User: Which surface of the bacillithiol system redox-active protein YtxJ, from Bacteroidota, does this minibinder cover?

Target: MWSYTTDVDISSINSEAKPVVIIKHSNRCSISSVALNRLLESQAELDQSAHVILIDVVANRSNSLLLASHLGVDHESPQVIVLKNNEVVYVASHMGIKPSIILSYL

Starting binder: QSEAELVREFREAIDAEFAHAENDPDYPPDDADPRSARLFKRGVRRALRSERKRRAMLRAFLRYRDEGETEIAFLDALIDIMAQ

Here is the predicted structure of the unmutated complex.
Amino acid sequence: MWSYTTDVDISSINSEAKPVVIIKHSNRCSISSVALNRLLESQAELDQSAHVILIDVVANRSNSLLLASHLGVDHESPQVIVLKNNEVVYVASHMGIKPSIILSYL
Amino acid sequence: QSEAELVREFREAIDAEFAHAENDPDYPPDDADPRSARLFKRGVRRALRSERKRRAMLRAFLRYRDEGETEIAFLDALIDIMAQ
Repeated sequence: MWSYTTDVDISSINSEAKPVVIIKHSNRCSISSVALNRLLESQAELDQSAHVILIDVVANRSNSLLLASHLGVDHESPQVIVLKNNEVVYVASHMGIKPSIILSYL
Repeated sequence: QSEAELVREFREAIDAEFAHAENDPDYPPDDADPRSARLFKRGVRRALRSERKRRAMLRAFLRYRDEGETEIAFLDALIDIMAQ
């Protein structure tokens, strides 16, 4: 299981060598828990193909909003953002978070 | 148990699933988007209009209510049914 990233420096996120998968999650929301559970079932494949960053959006609201502003992706929870070559290539939110689709962008 | 009674129980269980979050004025106080529960409930209501999806959702509910399936597995099954 991924550990929450509590001190992520947004400027240090680099997806040139390997894709980055950002997971925004709230442990206060059942739908977010379903989404995280789906992603964890594919954790081995995700970790093989990407650097995964798991963000608790309740505990890290400031970083979550700064990330949204920096990437130009409206903030949602749950949300997955896929970065390749330092560009956003895919975004999914809420009930649309499907590991097979995310993997297809890696 | 009649299908109408089972549908009523199912709707009540769905409403109860999110009642704490909806009734707590501070919950989620710093959450990014409170829309997930509303989108989910809308999807359930829409799916219940389809006989096939309604029956599939009621079977998933019975596994949760009667057979010890977890809350997360139950909700996951409903999301899959909505997408069909």

Expert: It covers a hydrophobic patch formed by target Ile31, Val34 and Met95, bordered by His94 and the charged Arg28, Arg38 and Glu76. The binder reaches it with helices 1, 2 and 4 and a loop. All structures and binding outcomes here are computed, not measured.

User: What does Tyr27Phe do in the binder's loop?

Expert: Predicted binding is essentially unchanged. The tyrosine rests against target Arg28, while phenylalanine finds no lasting partner, so that contact seems to contribute little. The starting design remains the current lead.

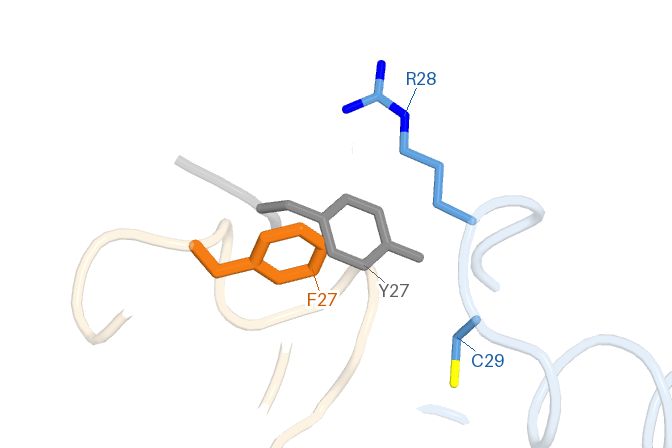
Tyr27Phe beside target Arg28 and Cys29, with the old side chain gray, the new one orange and target residues blue. Dashes in these pictures mark polar contacts in a single prediction; a bond that most other predictions lack is treated as absent in the text.

User: What about Arg35His with Leu39Val in helix 2?

Expert: Predicted affinity falls sharply. Binder position 35 trades a salt bridge with target Glu76 for contact with His94, while the shorter valine leaves target His94 and only grazes Met95. Either loss could matter.

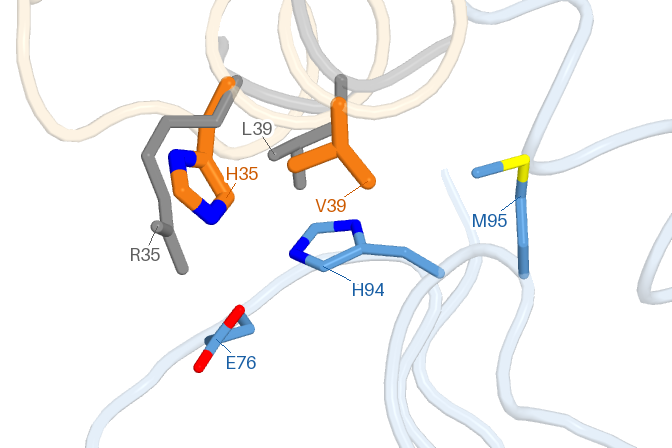
Arg35His and Leu39Val with target Glu76, His94 and Met95.

User: And Asp33Asn and Phe40His in helix 2, with Ile72Thr in helix 4?

Expert: This mutant is predicted to bind far worse, with no reliable placement on the target. Binder Phe40 originally covers target Ile31 and Met95, and binder Ile72 meets target Ser33, Val34 and Asn37. More polar replacements may suit these sites poorly.

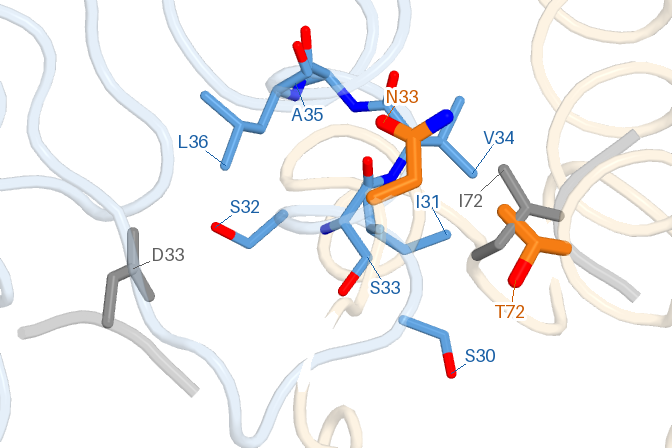
Ile72Thr and Asp33Asn, overlaid on the earlier pose, near target Ile31, Ser33 and Val34.

User: How does Glu22Leu in helix 1 fare?

Expert: Predicted binding is greatly improved, making this the current lead. Neither side chain holds a contact with the target, so the interface does not explain the gain. Leucine might stabilize the binder's own fold.

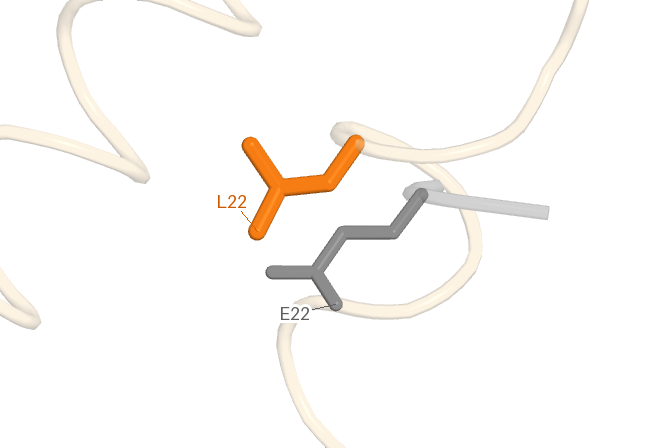
Glu22Leu, with no target residue near enough to draw.

User: With Leu22 in place, what does Asp31Trp do in the loop?

Expert: It greatly reduces predicted binding. Aspartate forms a salt bridge with target Arg61, whereas tryptophan lies against target Val57, Arg61 and His75. The added bulk apparently cannot replace a negative charge here.

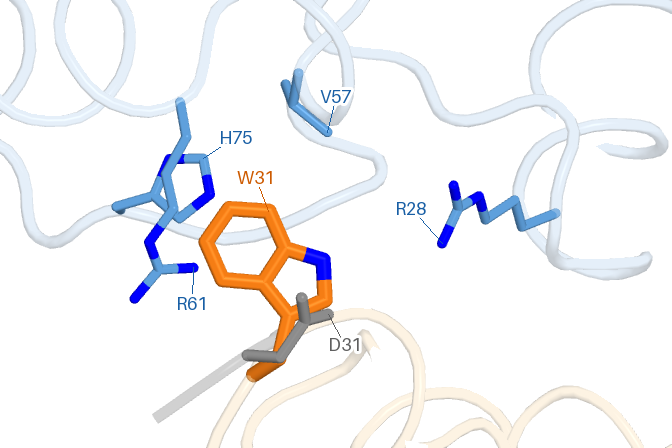
Asp31Trp among target Arg28, Val57, Arg61 and His75.

User: What happens with Glu17Asn, Asp76Glu and Ala83Thr?

Expert: Predicted affinity drops steeply. Binder Asn17 keeps the hydrogen bond to target Ser30, and position 83 still only brushes target Lys98. In helix 4, binder Glu76 retains the salt bridge to target Arg38 but approaches target Glu41. Repulsion is plausible, though no mutation is tested alone.

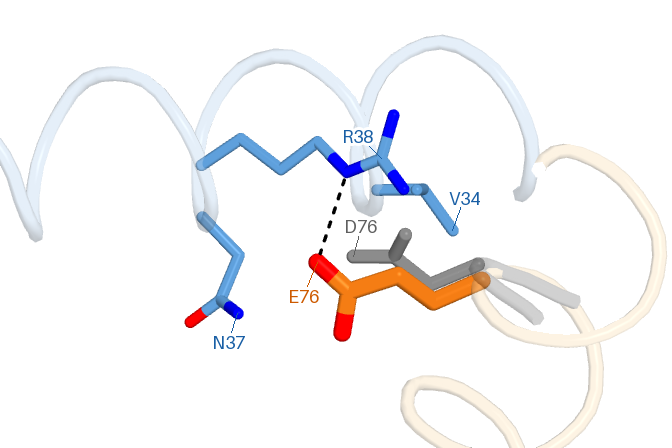
Asp76Glu with target Val34, Asn37 and Arg38.

User: And Pro28Asp, Ala32Arg and Ile72Tyr?

Expert: The mutant is predicted to bind much worse, despite a new salt bridge from binder Asp28 to target Arg61. Arginine loses alanine's fit against target Glu76 and Ser77, and tyrosine keeps only target Val34 of isoleucine's partners. Both may be too large for their sites.

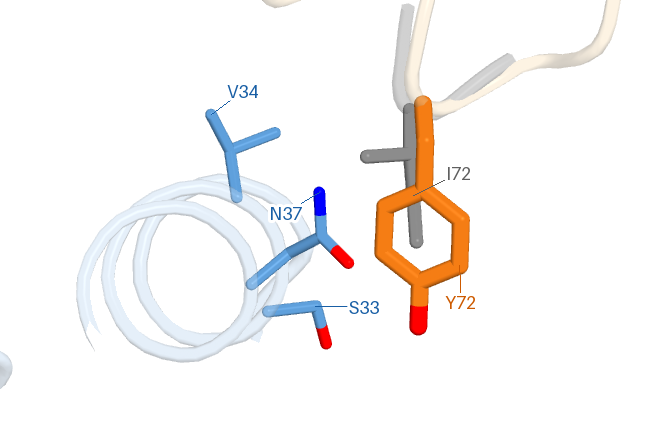
Ile72Tyr with target Ser33, Val34 and Asn37.

User: What does Arg35Gln do alone?

Expert: Predicted binding is reduced. Neutral glutamine settles against target His94 and gives up the salt bridge to target Glu76, which suggests that the charge pair is worth more than the replacement contact.

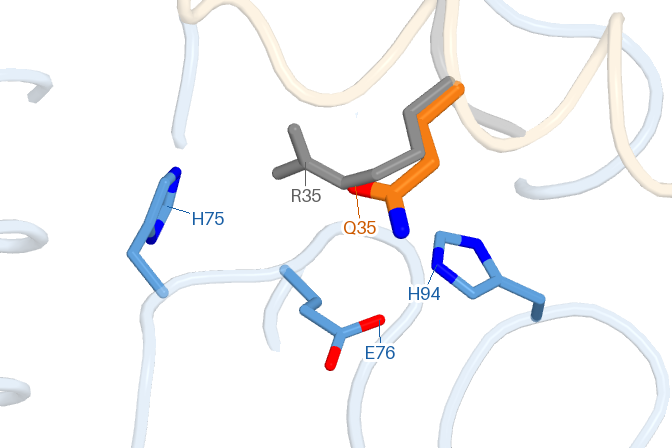
Arg35Gln near target His75, Glu76 and His94.

User: How about Ser36Gly with Ile79Met?

Expert: Predicted affinity falls a long way. Glycine loses serine's hydrogen bond to target His94 and may loosen helix 2, where binder Ala32 leaves target Glu76 and Ser77. Methionine keeps isoleucine's contacts with target Val34 and Met95 and adds Arg38. The contacts point toward glycine as the cause without isolating it.

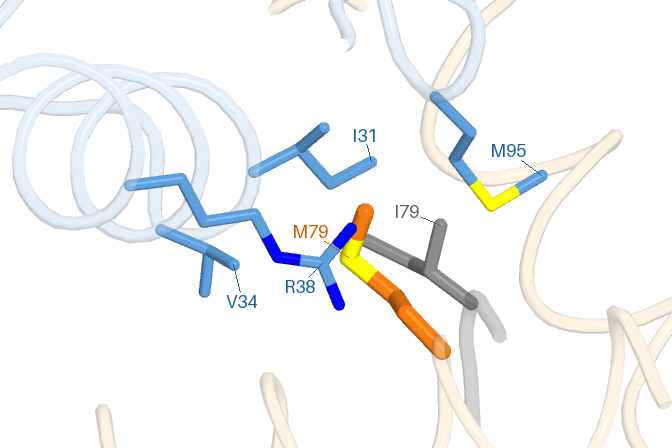
Ile79Met with target Ile31, Val34, Arg38 and Met95.

User: What about Arg35Gly, Phe40Leu and Asp76Gln?

Expert: Predicted binding is greatly reduced, and no dependable complex emerges. The mutations remove the charges that pair with target Glu76 and Arg38, along with the aromatic ring over target Ile31 and Met95. Their effects cannot be separated.

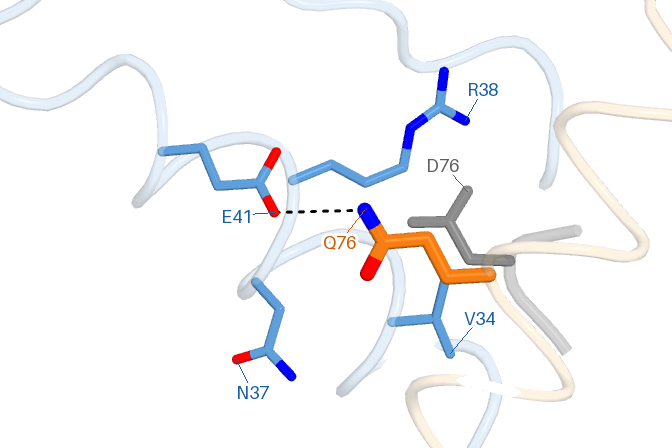
Asp76Gln with target Val34, Asn37, Arg38 and Glu41.

User: And Ala21Val, Ala32Pro and Ala83Asp?

Expert: This mutant is predicted to bind better and becomes the current lead. Near the end of helix 4, aspartate turns a glancing contact with target Lys98 into a salt bridge. Proline keeps alanine's contacts with target Glu76 and Ser77 and adds His75, while valine just reaches target Arg28. Any of these could help.

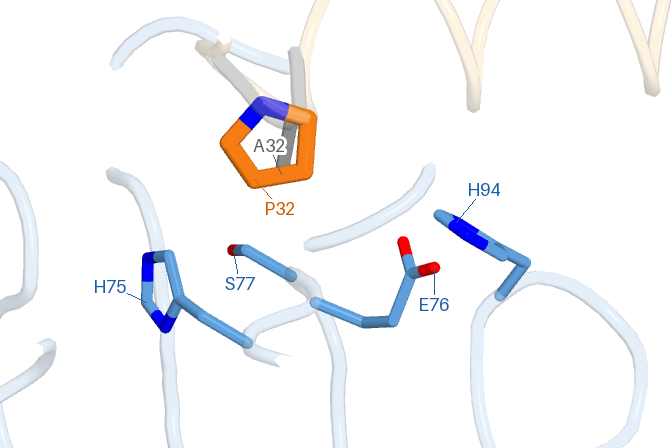
Ala32Pro with target His75, Glu76, Ser77 and His94.

User: What do Pro34Ala and Met82Ile do on that background?

Expert: Predicted affinity rises, and both join the current lead. Direct contacts do not explain it: binder position 34 has no steady partner either way, and isoleucine touches target Met95 less than methionine does. A subtle repositioning may help, since binder Val21 now meets target Cys29 and binder Asp24 forms a salt bridge with target Arg28.

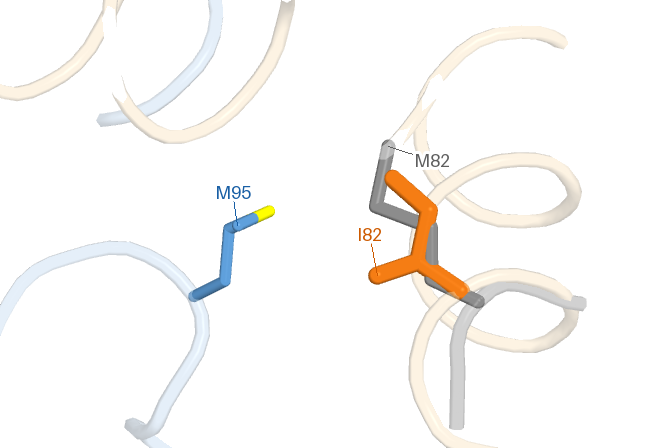
Met82Ile beside target Met95.

User: How does Tyr27Asn compare?

Expert: Predicted binding stays about level, so the current lead keeps tyrosine. Asparagine hydrogen-bonds to target Arg28 instead of resting against it, while binder Asp24 loses its salt bridge there. The changes may offset each other.

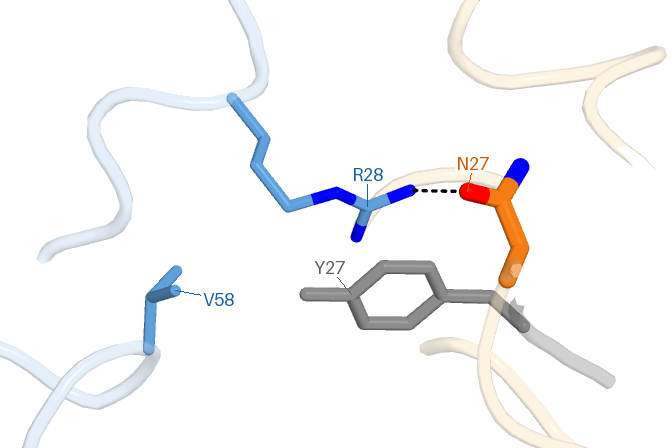
Tyr27Asn with target Arg28 and Val58.

User: What about Arg35Lys with Ser36Phe?

Expert: The pair is predicted to bind far worse. Lysine preserves the salt bridge to target Glu76. Phenylalanine spreads across target Ile31, Pro78, His94 and Met95 but loses serine's hydrogen bond, and binder Phe40 comes off target Met95. The ring may crowd its neighbors, though lysine could share the blame.

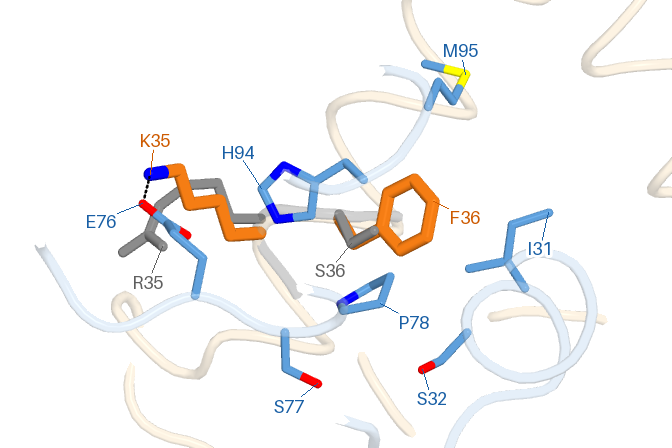
Ser36Phe and Arg35Lys with target Ile31, Glu76, Pro78, His94 and Met95.

User: What if Pro32Ala and Ile82Met restore two starting residues?

Expert: Predicted affinity hardly moves, and the current lead stands. Alanine touches target Glu76 and Ser77 as proline does, and methionine regains fuller contact with target Met95. This hints that the earlier gains owe more to the mutations accompanying binder Pro32 and Ile82.

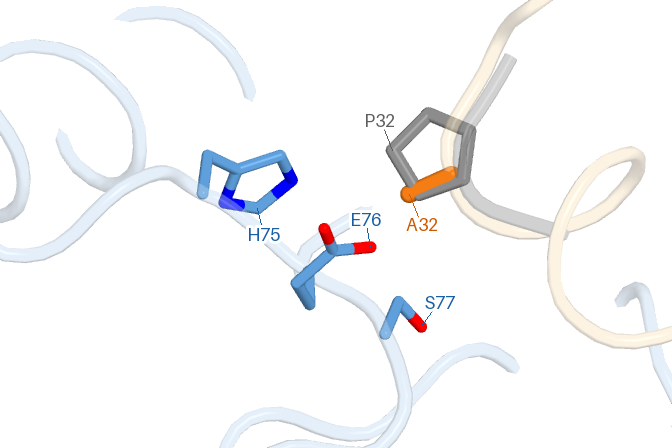
Pro32Ala with target His75, Glu76 and Ser77.

User: And Asp24Ala, Asp76Asn and Ile82Lys?

Expert: Predicted binding is much reduced, leaving the binder's placement uncertain. The acids that pair with target Arg28 and Arg38 are gone, and a positive charge occupies a position formerly beside target Met95. Each could be unfavorable.

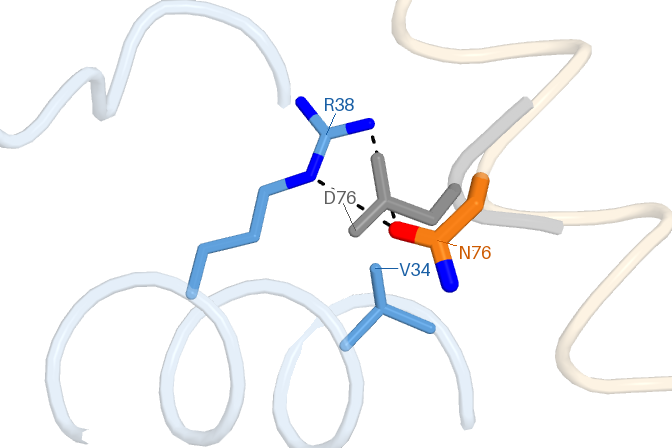
Asp76Asn with target Val34 and Arg38.

User: What do Phe18Pro and Ser36Pro do?

Expert: Predicted affinity falls heavily. Binder position 18 loses contact with target Cys29 and Ile31, and the hydrogen bonds from binder positions 17 and 36 to target Ser30 and His94 disappear. Proline lacks a backbone amide hydrogen, so it may also distort both helices.

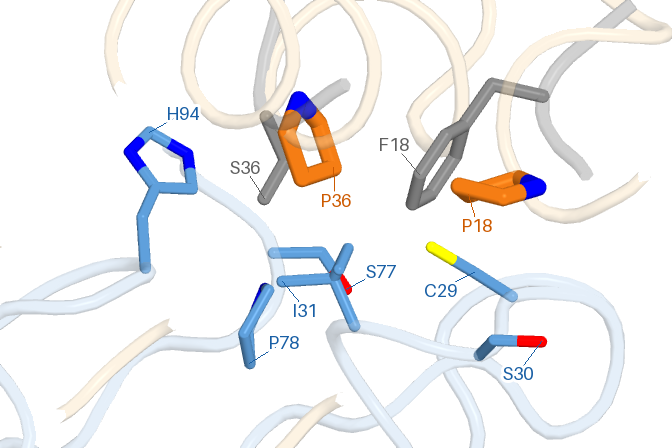
Ser36Pro and Phe18Pro with target Cys29, Ser30, Ile31 and His94.

User: Which design comes out best overall?

Expert: The one carrying Ala21Val, Glu22Leu, Ala32Pro, Pro34Ala, Met82Ile and Ala83Asp, which is predicted to bind far better than the start.

Final binder: QSEAELVREFREAIDAEFAHVLNDPDYPPDDPDARSARLFKRGVRRALRSERKRRAMLRAFLRYRDEGETEIAFLDALIDIIDQ

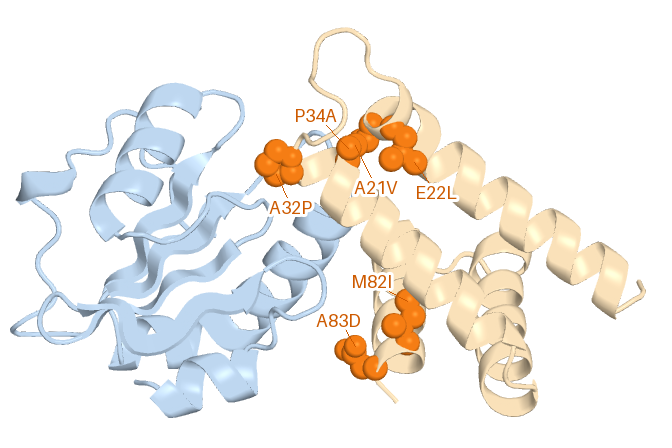
The final complex, with the target pale blue, the binder pale orange and side chains that differ from the start as orange spheres.

User: What does this target want from a binder?

Expert: The predictions favor a hydrophobic center, with binder Phe18 and Phe40 over target Ile31, and binder Ile72 and Ile79 over target Val34. Beside it, they favor a small hydrogen-bonding serine at binder position 36, facing target His94.

Around the rim they favor complementary charges: binder Arg35 for target Glu76, and binder aspartates at 24, 31 and 33 for target Arg28, at 76 and 80 for target Arg38, and at 83 for target Lys98. Leucine is favored at binder position 22, outside the interface, while position 27 tolerates change.

They argue against removing those rim charges, making the center polar, placing bulky residues at binder positions 31, 32 or 36, putting proline at 18 or 36 or glycine at 36, and extending an acid toward target Glu41. Much of this rests on combined mutations, so the clearest individual preferences are for binder Leu22, Asp31 and Arg35.